The target is a bacterial FCP1 homology domain-containing protein.

Target sequence: MLSTVIFDMDGVIIDSEPLWHESEIEVFHRYGVPLTKAHCIETQGIRIDEVVEYWYGRHPWQNPPKEKVAEFIVDGLIERIHERGELINGVMFALNLSRSLPVRLALASSSSYRIIDAVIDKFGLRDRFELIYSAQEEPYGKPHPGVYISTAHKLCVTPESCLAIEDSINGVVSAKAAKMKCIAVPEATARSDRRYGIADVLLDSLNDIEEPMKEMITKAPS

Starting minibinder sequence: MSDRELRYRLERASNKSQKGFADAYVEYEKNKDDPDAEKRLRAKRKAANKAWLKEVAEILEEAQ

This is the structural model for those sequences.
Amino acid sequence: MLSTVIFDMDGVIIDSEPLWHESEIEVFHRYGVPLTKAHCIETQGIRIDEVVEYWYGRHPWQNPPKEKVAEFIVDGLIERIHERGELINGVMFALNLSRSLPVRLALASSSSYRIIDAVIDKFGLRDRFELIYSAQEEPYGKPHPGVYISTAHKLCVTPESCLAIEDSINGVVSAKAAKMKCIAVPEATARSDRRYGIADVLLDSLNDIEEPMKEMITKAPS
Amino acid sequence: MSDRELRYRLERASNKSQKGFADAYVEYEKNKDDPDAEKRLRAKRKAANKAWLKEVAEILEEAQ
């Protein structure tokens, strides 16, 4: 039996990936790096400092420093979350279902606590999670498994007893590398990507999560 | 390659990377009084992460 369900935030709790893309494109374009949506999708799920490092290596710019570019992207994201942030369809169903099951709930995110707090405060979700953990505390973000391993350790559970809910390939790799079970709920345009076969279950919507989640929790060895 | 085999390869690659991280920390702990110990820890972990990312990229390419 699994003991713990760990939710990713971006693309699982909040429909933030379009907002990330808008802010990334705006800020990178300002400094001569003309990213497309396809470029933003390539780095989806990765911690923003590593995203900036990735594009700097491909299209170096002189000013401002990489840290300022990351800061500007996060500023633009938080503004967009305040103005237009929306919960992912089915997330409240998934959270309420998980609360009704004999499992502990945690959130593990590539986003900094600054971003997490903006989301959590907007939607009143703080009391839903026993632990909220940011990869900003890790040496490396997703696809490195550290964020998931550390989340499990802070809860005093084994990673193998955890179920992660993810939307991105990098997130799925991170969770599976941590030896967790993983349900992937990618956005519609990504569902045909065969790489999602690495996840244990692939769903079209969190509204479909009840039977797969119950089966995985009760049938998985603990 | 089956999904199960790809997952197994990810776990093996992760074990190797995590061992590299742990070994770098053990070395750091033995040499805490050396002013360069933290720099060596970061360099070794950077190398381990770079190797991890390369292996992930190879696995993901085979999954397509």
């Amino acid at each position: 039996m699994l003991s713990t369900v760990i939710f990713d935030m971006d693309g699982v709790i909040i429909d933030s990936e379009p907002l990330w893309h808008e802010s990334e494109i705006e800020v990178f374009h300002r400094y001569g790096v003309p990213l497309t949506k396809a470029h933003c999708i390539e780095t989806q799920g990765i911690r923003i400092d590593e995203v900036v490092e990735y594009w700097y290596g491909r299209h170096p710019w002189q000013n401002p420093p990489k840290e300022k570019v990351a800061e500007f992207i996060v500023d633009g994201l938080i503004e967009r979350i305040h103005e237009r942030g929306e919960l992912i369809n089915g997330v409240m169903f998934a959270l309420n279902l998980s609360r009704s099951l004999p499992v502990r709930l945690a959130l593990a995110s590539s986003s900094s606590y600054r971003i997490i707090d903006a989301v959590i405060d907007k939607f009143g979700l703080r009391d839903r999670f026993e632990l909220i953990y940011s990869a900003q505390e890790e040496p490396y973000g997703k696809p490195h498994p550290g964020v998931y391993i550390s989340t499990a350790h802070k809860l005093c559970v084994t990673p193998e007893s955890c179920l992660a809910i993810e939307d991105s390939i990098n997130g799925v790799v991170s969770a599976k590398a941590a030896k967790m079970k993983c349900i992937a709920v990618p956005e519609a345009t990504a569902r045909s990507d065969r790489r999602y076969g690495i996840a244990d279950v692939l769903l079209d919507s969190l509204n479909d999560i009840e039977e797969p989640m119950k089966e995985m929790i009760t049938k998985a060895p603990s | 390659m089956s999904d199960r085999e790809l997952r197994y390869r990810l776990e093996r690659a992760s074990n190797k990377s995590q061992k590299g991280f742990a070994d770098a920390y053990v070395e750091y702990e033995k040499n805490k009084d050396d002013p360069d110990a933290e720099k060596r820890l970061r360099a070794k972990r950077k190398a381990a992460n770079k190797a991890w990312l390369k292996e992930v990229a190879e696995i993901l390419e085979e999954a397509q």

All structures and binding changes described here are computational predictions, not laboratory measurements.

## Variant 1

Asp3→Asn with Glu11→Gly, both in binder helix 1, appears to improve predicted binding. Asn3 keeps the contact with target Gly197 and adds a hydrogen bond to its backbone, plausibly because an amide can donate one whereas a carboxylate cannot. Gly11 gives up most of the glutamate's contact with target Lys179. Either substitution could account for the gain, and both are carried forward in the current lead.

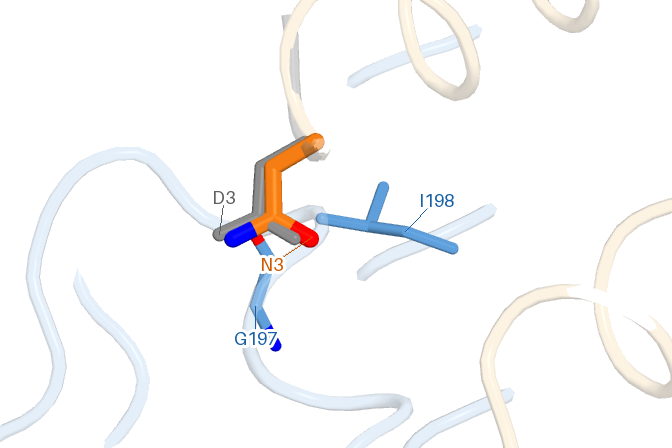
Asp3→Asn beside target Gly197 and Ile198, with the old side chain gray, the new one orange and target residues blue. The close-ups each come from a single predicted structure, whose polar contacts are dashed; the description keeps to bonds found in a majority of the models.

## Variant 2

Applied to the current lead, Leu6→Tyr in helix 1 is predicted to be detrimental to binding. Leu6 only grazes target Ile198, whereas tyrosine lies against target Arg195, Gly197 and Ile198 and hydrogen-bonds to the Arg195 backbone. Binder Leu10 gains contact with target Ile198, while binder Arg7 loses target Lys176. These mostly added contacts do not explain the decline, and Leu6 is kept.

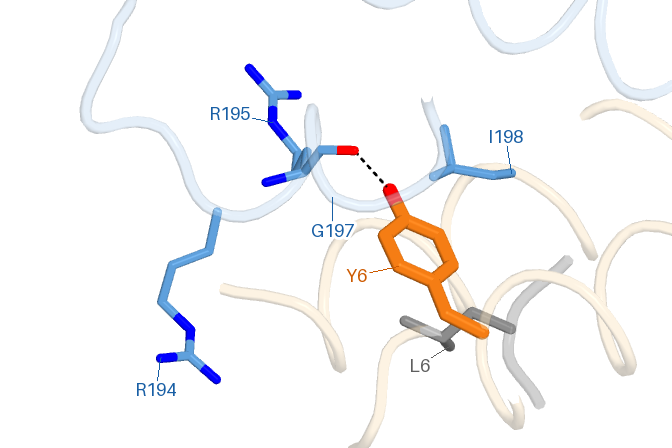
Leu6→Tyr beside target Arg194, Arg195, Gly197 and Ile198.

## Variant 3

Once Phe21→Asp in helix 1 and Asn49→Val in helix 2 are introduced, predicted binding becomes much weaker. Phe21 rests on target Pro139, Tyr140 and His144, but aspartate makes no lasting contact. Val49 keeps target Tyr140 and adds His144, while contacts with target Lys176 and Ala177 are lost elsewhere. A short, charged side chain probably suits this patch of rings poorly, although valine's low helix propensity may contribute. Neither substitution is kept.

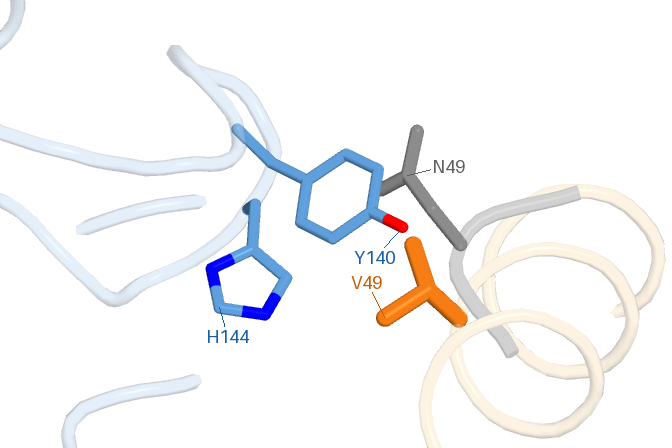
Asn49→Val beside target Tyr140 and His144.

## Variant 4

For Arg45→Tyr in helix 2, the predicted binding verdict is neutral. Arginine skims target Pro139 and Tyr140. Tyrosine settles onto that proline, but binder Phe21 loses its own contact with it, so one interaction may simply replace another. Arg45 stays.

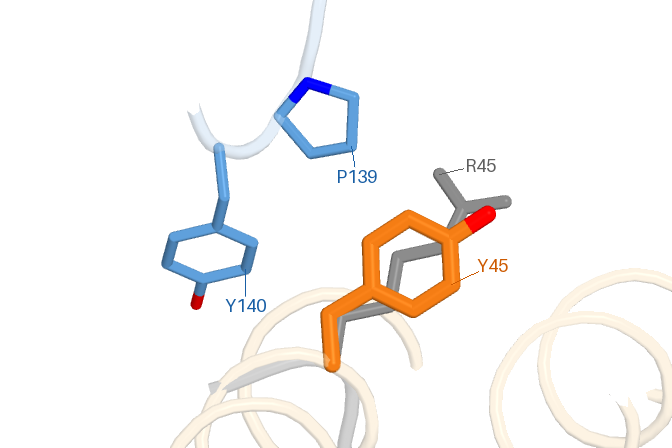
Arg45→Tyr beside target Pro139 and Tyr140.

## Variant 5

Trp52→Gln in helix 2 appears to impair predicted binding severely. Tryptophan spans target Pro143, His144, Pro145, Val173 and Ala177. The variant cannot be placed reliably on the target, so its contacts are unknown. A smaller, polar side chain probably cannot replace the indole on this largely nonpolar surface, and Trp52 is retained.

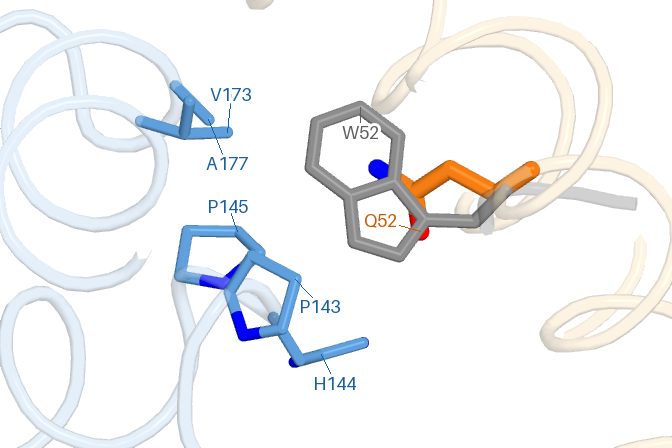
Trp52→Gln laid onto the earlier design's pose, beside target Pro143, His144, Pro145, Val173 and Ala177.

## Variant 6

Applied to the current lead, Ser14→Gly in helix 1 is predicted to benefit binding. Serine contacts target Ala177 and hydrogen-bonds to its backbone, whereas glycine only brushes target Pro145 and Ala177. Binder Ser17 gains a hydrogen bond to target His144, and binder Leu10 exchanges target Lys176 for Ile198.

Against this, binder Asn15 and Lys46 lose hydrogen bonds to target Lys179 and Tyr140, respectively, and binder Arg7 approaches the like-charged target Lys176. Removing the side chain may let the helix seat better overall, despite these costs. Gly14 joins the current lead.

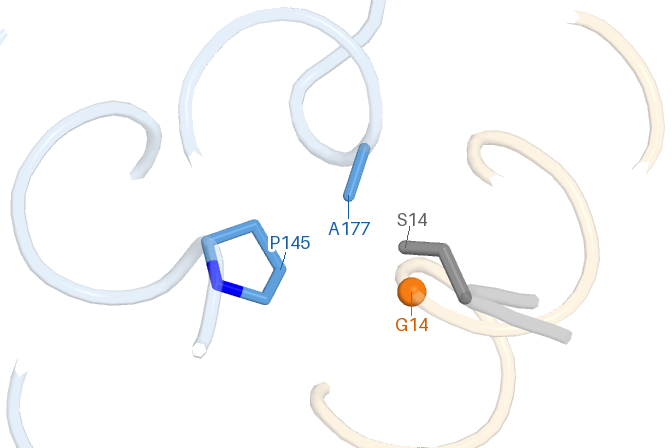
Ser14→Gly beside target Pro145 and Ala177.

## Variant 7

Once Arg12→Gln and Gln18→Met are introduced in helix 1, predicted binding is neither tighter nor weaker. Arg12 has no persistent target contact, and Gln12 only just reaches target Lys179. Met18 preserves the glutamine's contacts with target His144 and Ile149 and adds Gly146, suggesting that this site accepts polar and nonpolar chains of similar length. Neither is adopted.

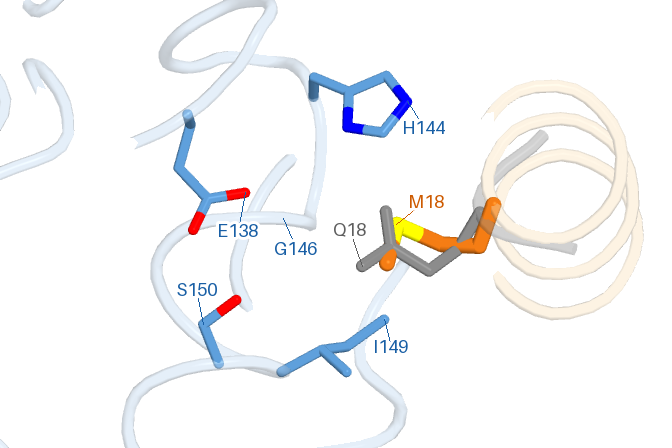
Gln18→Met beside target His144, Gly146 and Ile149.

## Variant 8

For Trp52→Phe in helix 2, the computed verdict on binding is neutral. Phenylalanine loses target Val173 but still covers Pro143, His144, Pro145 and Ala177. Given the result with glutamine, a large hydrophobic ring seems to matter more than the indole specifically. The current lead keeps Trp52.

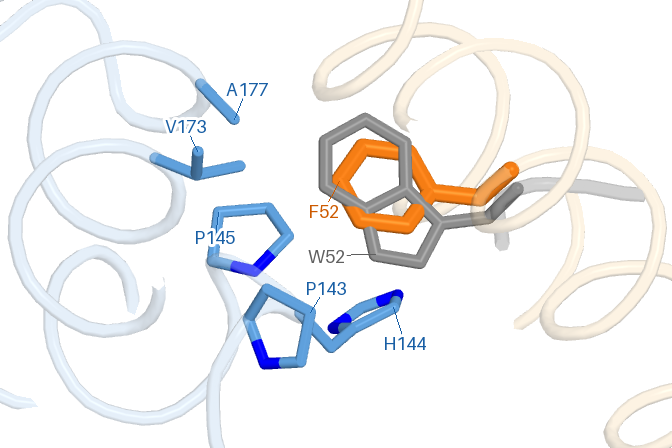
Trp52→Phe beside target Pro143, His144, Pro145, Val173 and Ala177.

## Variant 9

Leu60→Phe, late in helix 2, appears to have little effect on predicted binding. Both side chains contact target Val173 and Arg195, and the ring trades target Ile169 for Ile198. Binder Leu6 also gains target Ile198, but binder Leu10 and Ala63 lose contacts. Packing seems to be redistributed without net gain, and Leu60 remains.

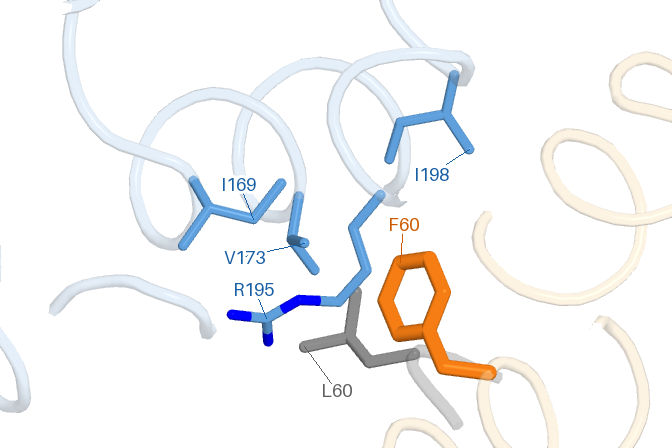
Leu60→Phe beside target Ile169, Val173, Arg195 and Ile198.

## Variant 10

Applied to helix 1, Ala13→Val is predicted to be neutral for binding. Neither side chain consistently reaches the target, which probably explains why the added bulk matters little. A new hydrogen bond from binder Asn15 to the target Ala177 backbone brings no evident benefit, and Ala13 is kept.

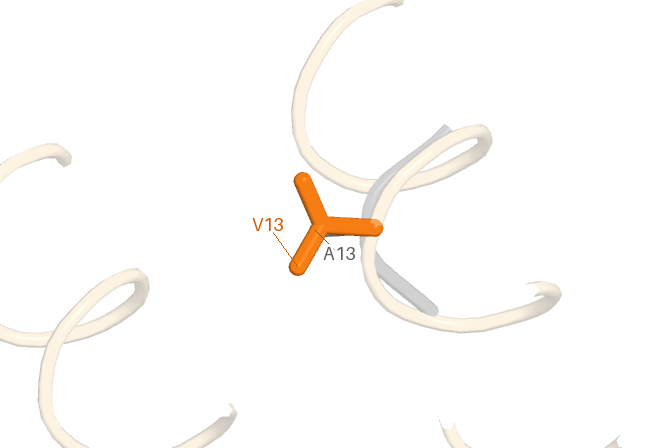
Ala13→Val, with no target residue near enough to be drawn.

## Variant 11

Once Asn49→Tyr is introduced in helix 2, the design is expected to bind about as tightly as before. Asparagine contacts target Tyr140 alone. Tyrosine keeps that contact, reaches target His144 and hydrogen-bonds to target Glu50. The site seems to have room for a ring, but the extra contacts yield no clear advantage, and Asn49 stays.

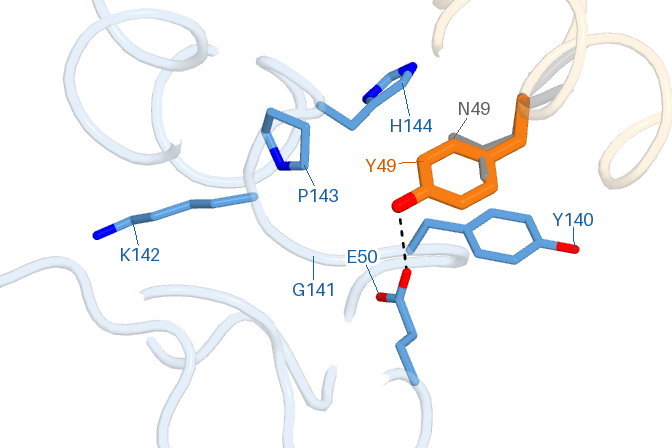
Asn49→Tyr beside target Glu50, Tyr140 and His144.

## Variant 12

For Arg7→Leu in helix 1 with Asn49→Ile in helix 2, the predicted binding verdict is strongly unfavorable. In the current lead, Arg7 hydrogen-bonds to the backbone of target Gly197, Ile198 and Ala199, and binder Asn49 touches target Tyr140. No reliable bound arrangement emerges for the variant. Leucine's side chain cannot form those hydrogen bonds, a likely cause, but a cost from the β-branched isoleucine cannot be excluded. Both are discarded.

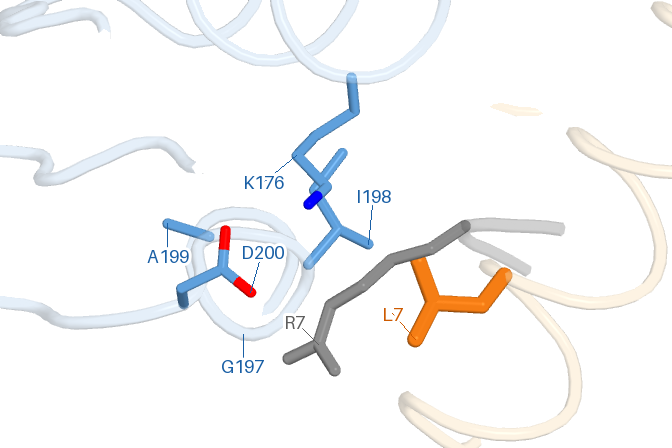
Arg7→Leu beside target Lys176, Gly197, Ile198, Ala199 and Asp200.

## Variant 13

Gly11→Ser in helix 1 with Leu60→Ile in helix 2 appears to impair predicted binding. Serine presses against target Ala177 and Lys179, which glycine only skirts. Isoleucine keeps target Arg195 but loses Ile169 and Val173, and binder Leu10 and Ala63 also lose contacts. Reduced hydrophobic packing, crowding at position 11, or both could be responsible. The current lead is unchanged.

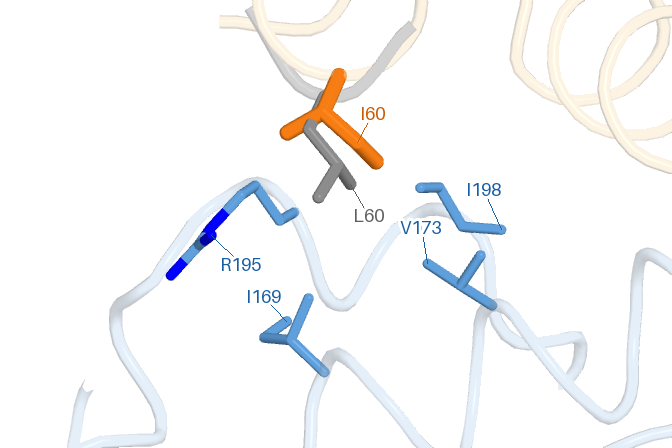
Leu60→Ile beside target Ile169, Val173, Arg195 and Ile198.

## Variant 14

Applied together in helix 1, Arg12→Gln and Asn15→Ser are predicted to be neutral for binding. Gln12 gains a marginal contact with target Lys179, and Ser15 hydrogen-bonds to the same lysine, which asparagine hardly reaches. Competition from water may leave such a bond with little net value. Neither substitution is carried forward.

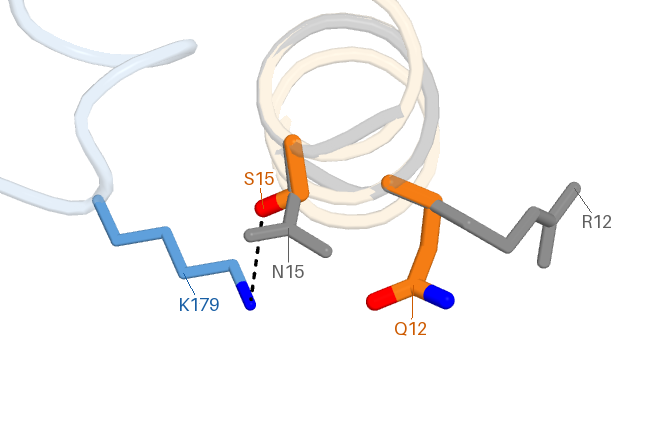
Asn15→Ser and Arg12→Gln beside target Lys179.

## Variant 15

Once Phe21→Met in helix 1 and Asn49→Tyr in helix 2 are introduced, modelled binding is essentially unchanged. Methionine preserves the phenylalanine's contacts with target Pro139, Tyr140 and His144, and Tyr49 again adds target Glu50 and His144. Because Asn49→Tyr is neutral alone, position 21 seems to accept hydrophobic bulk without a ring. Neither is adopted.

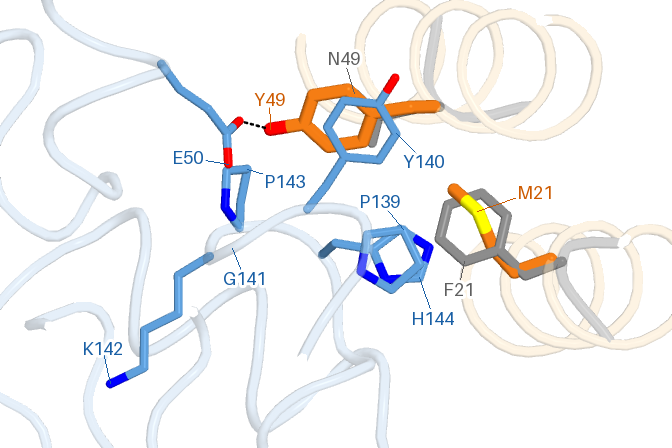
Asn49→Tyr and Phe21→Met beside target Glu50, Pro139, Tyr140 and His144.

## Final design

The best design overall is variant 6, which carries Asp3→Asn, Glu11→Gly and Ser14→Gly. It is predicted to bind better than the starting design, and its interface is modelled with confidence.

Final sequence: MSNRELRYRLGRAGNKSQKGFADAYVEYEKNKDDPDAEKRLRAKRKAANKAWLKEVAEILEEAQ

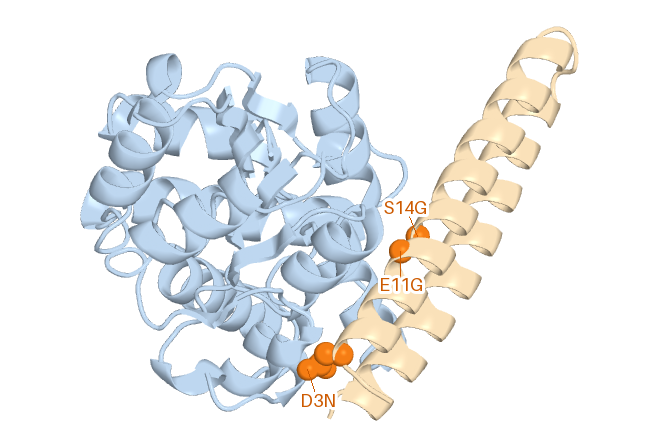
The final complex, with the target pale blue, the binder pale orange and the substituted residues as orange spheres.

## What the target wants from a binder

The predictions favor a large hydrophobic ring, tryptophan or phenylalanine, at binder position 52, over target Pro143 to Pro145 and Ala177. They also favor phenylalanine or methionine at position 21, against target Pro139, Tyr140 and His144, and leucine or phenylalanine at position 60, against target Val173 and Arg195. At the start of helix 1, binder Arg7 and Asn3 supply hydrogen bonds to the target backbone around Gly197, although neither contribution is tested alone. Where that helix passes target Ala177, glycine is favored at position 14 and possibly at 11.

The predictions disfavor glutamine at binder position 52 and tyrosine at 6. Binder Asp21, Leu7, Ser11, Ile60 and β-branched residues at 49 also warrant caution, though each occurs only in a paired substitution. Extra contacts from positions 15, 18, 45 and 49 bring no clear predicted gain, so preserving the hydrophobic anchors and the fit of helix 1 appears to matter more than enlarging the interface.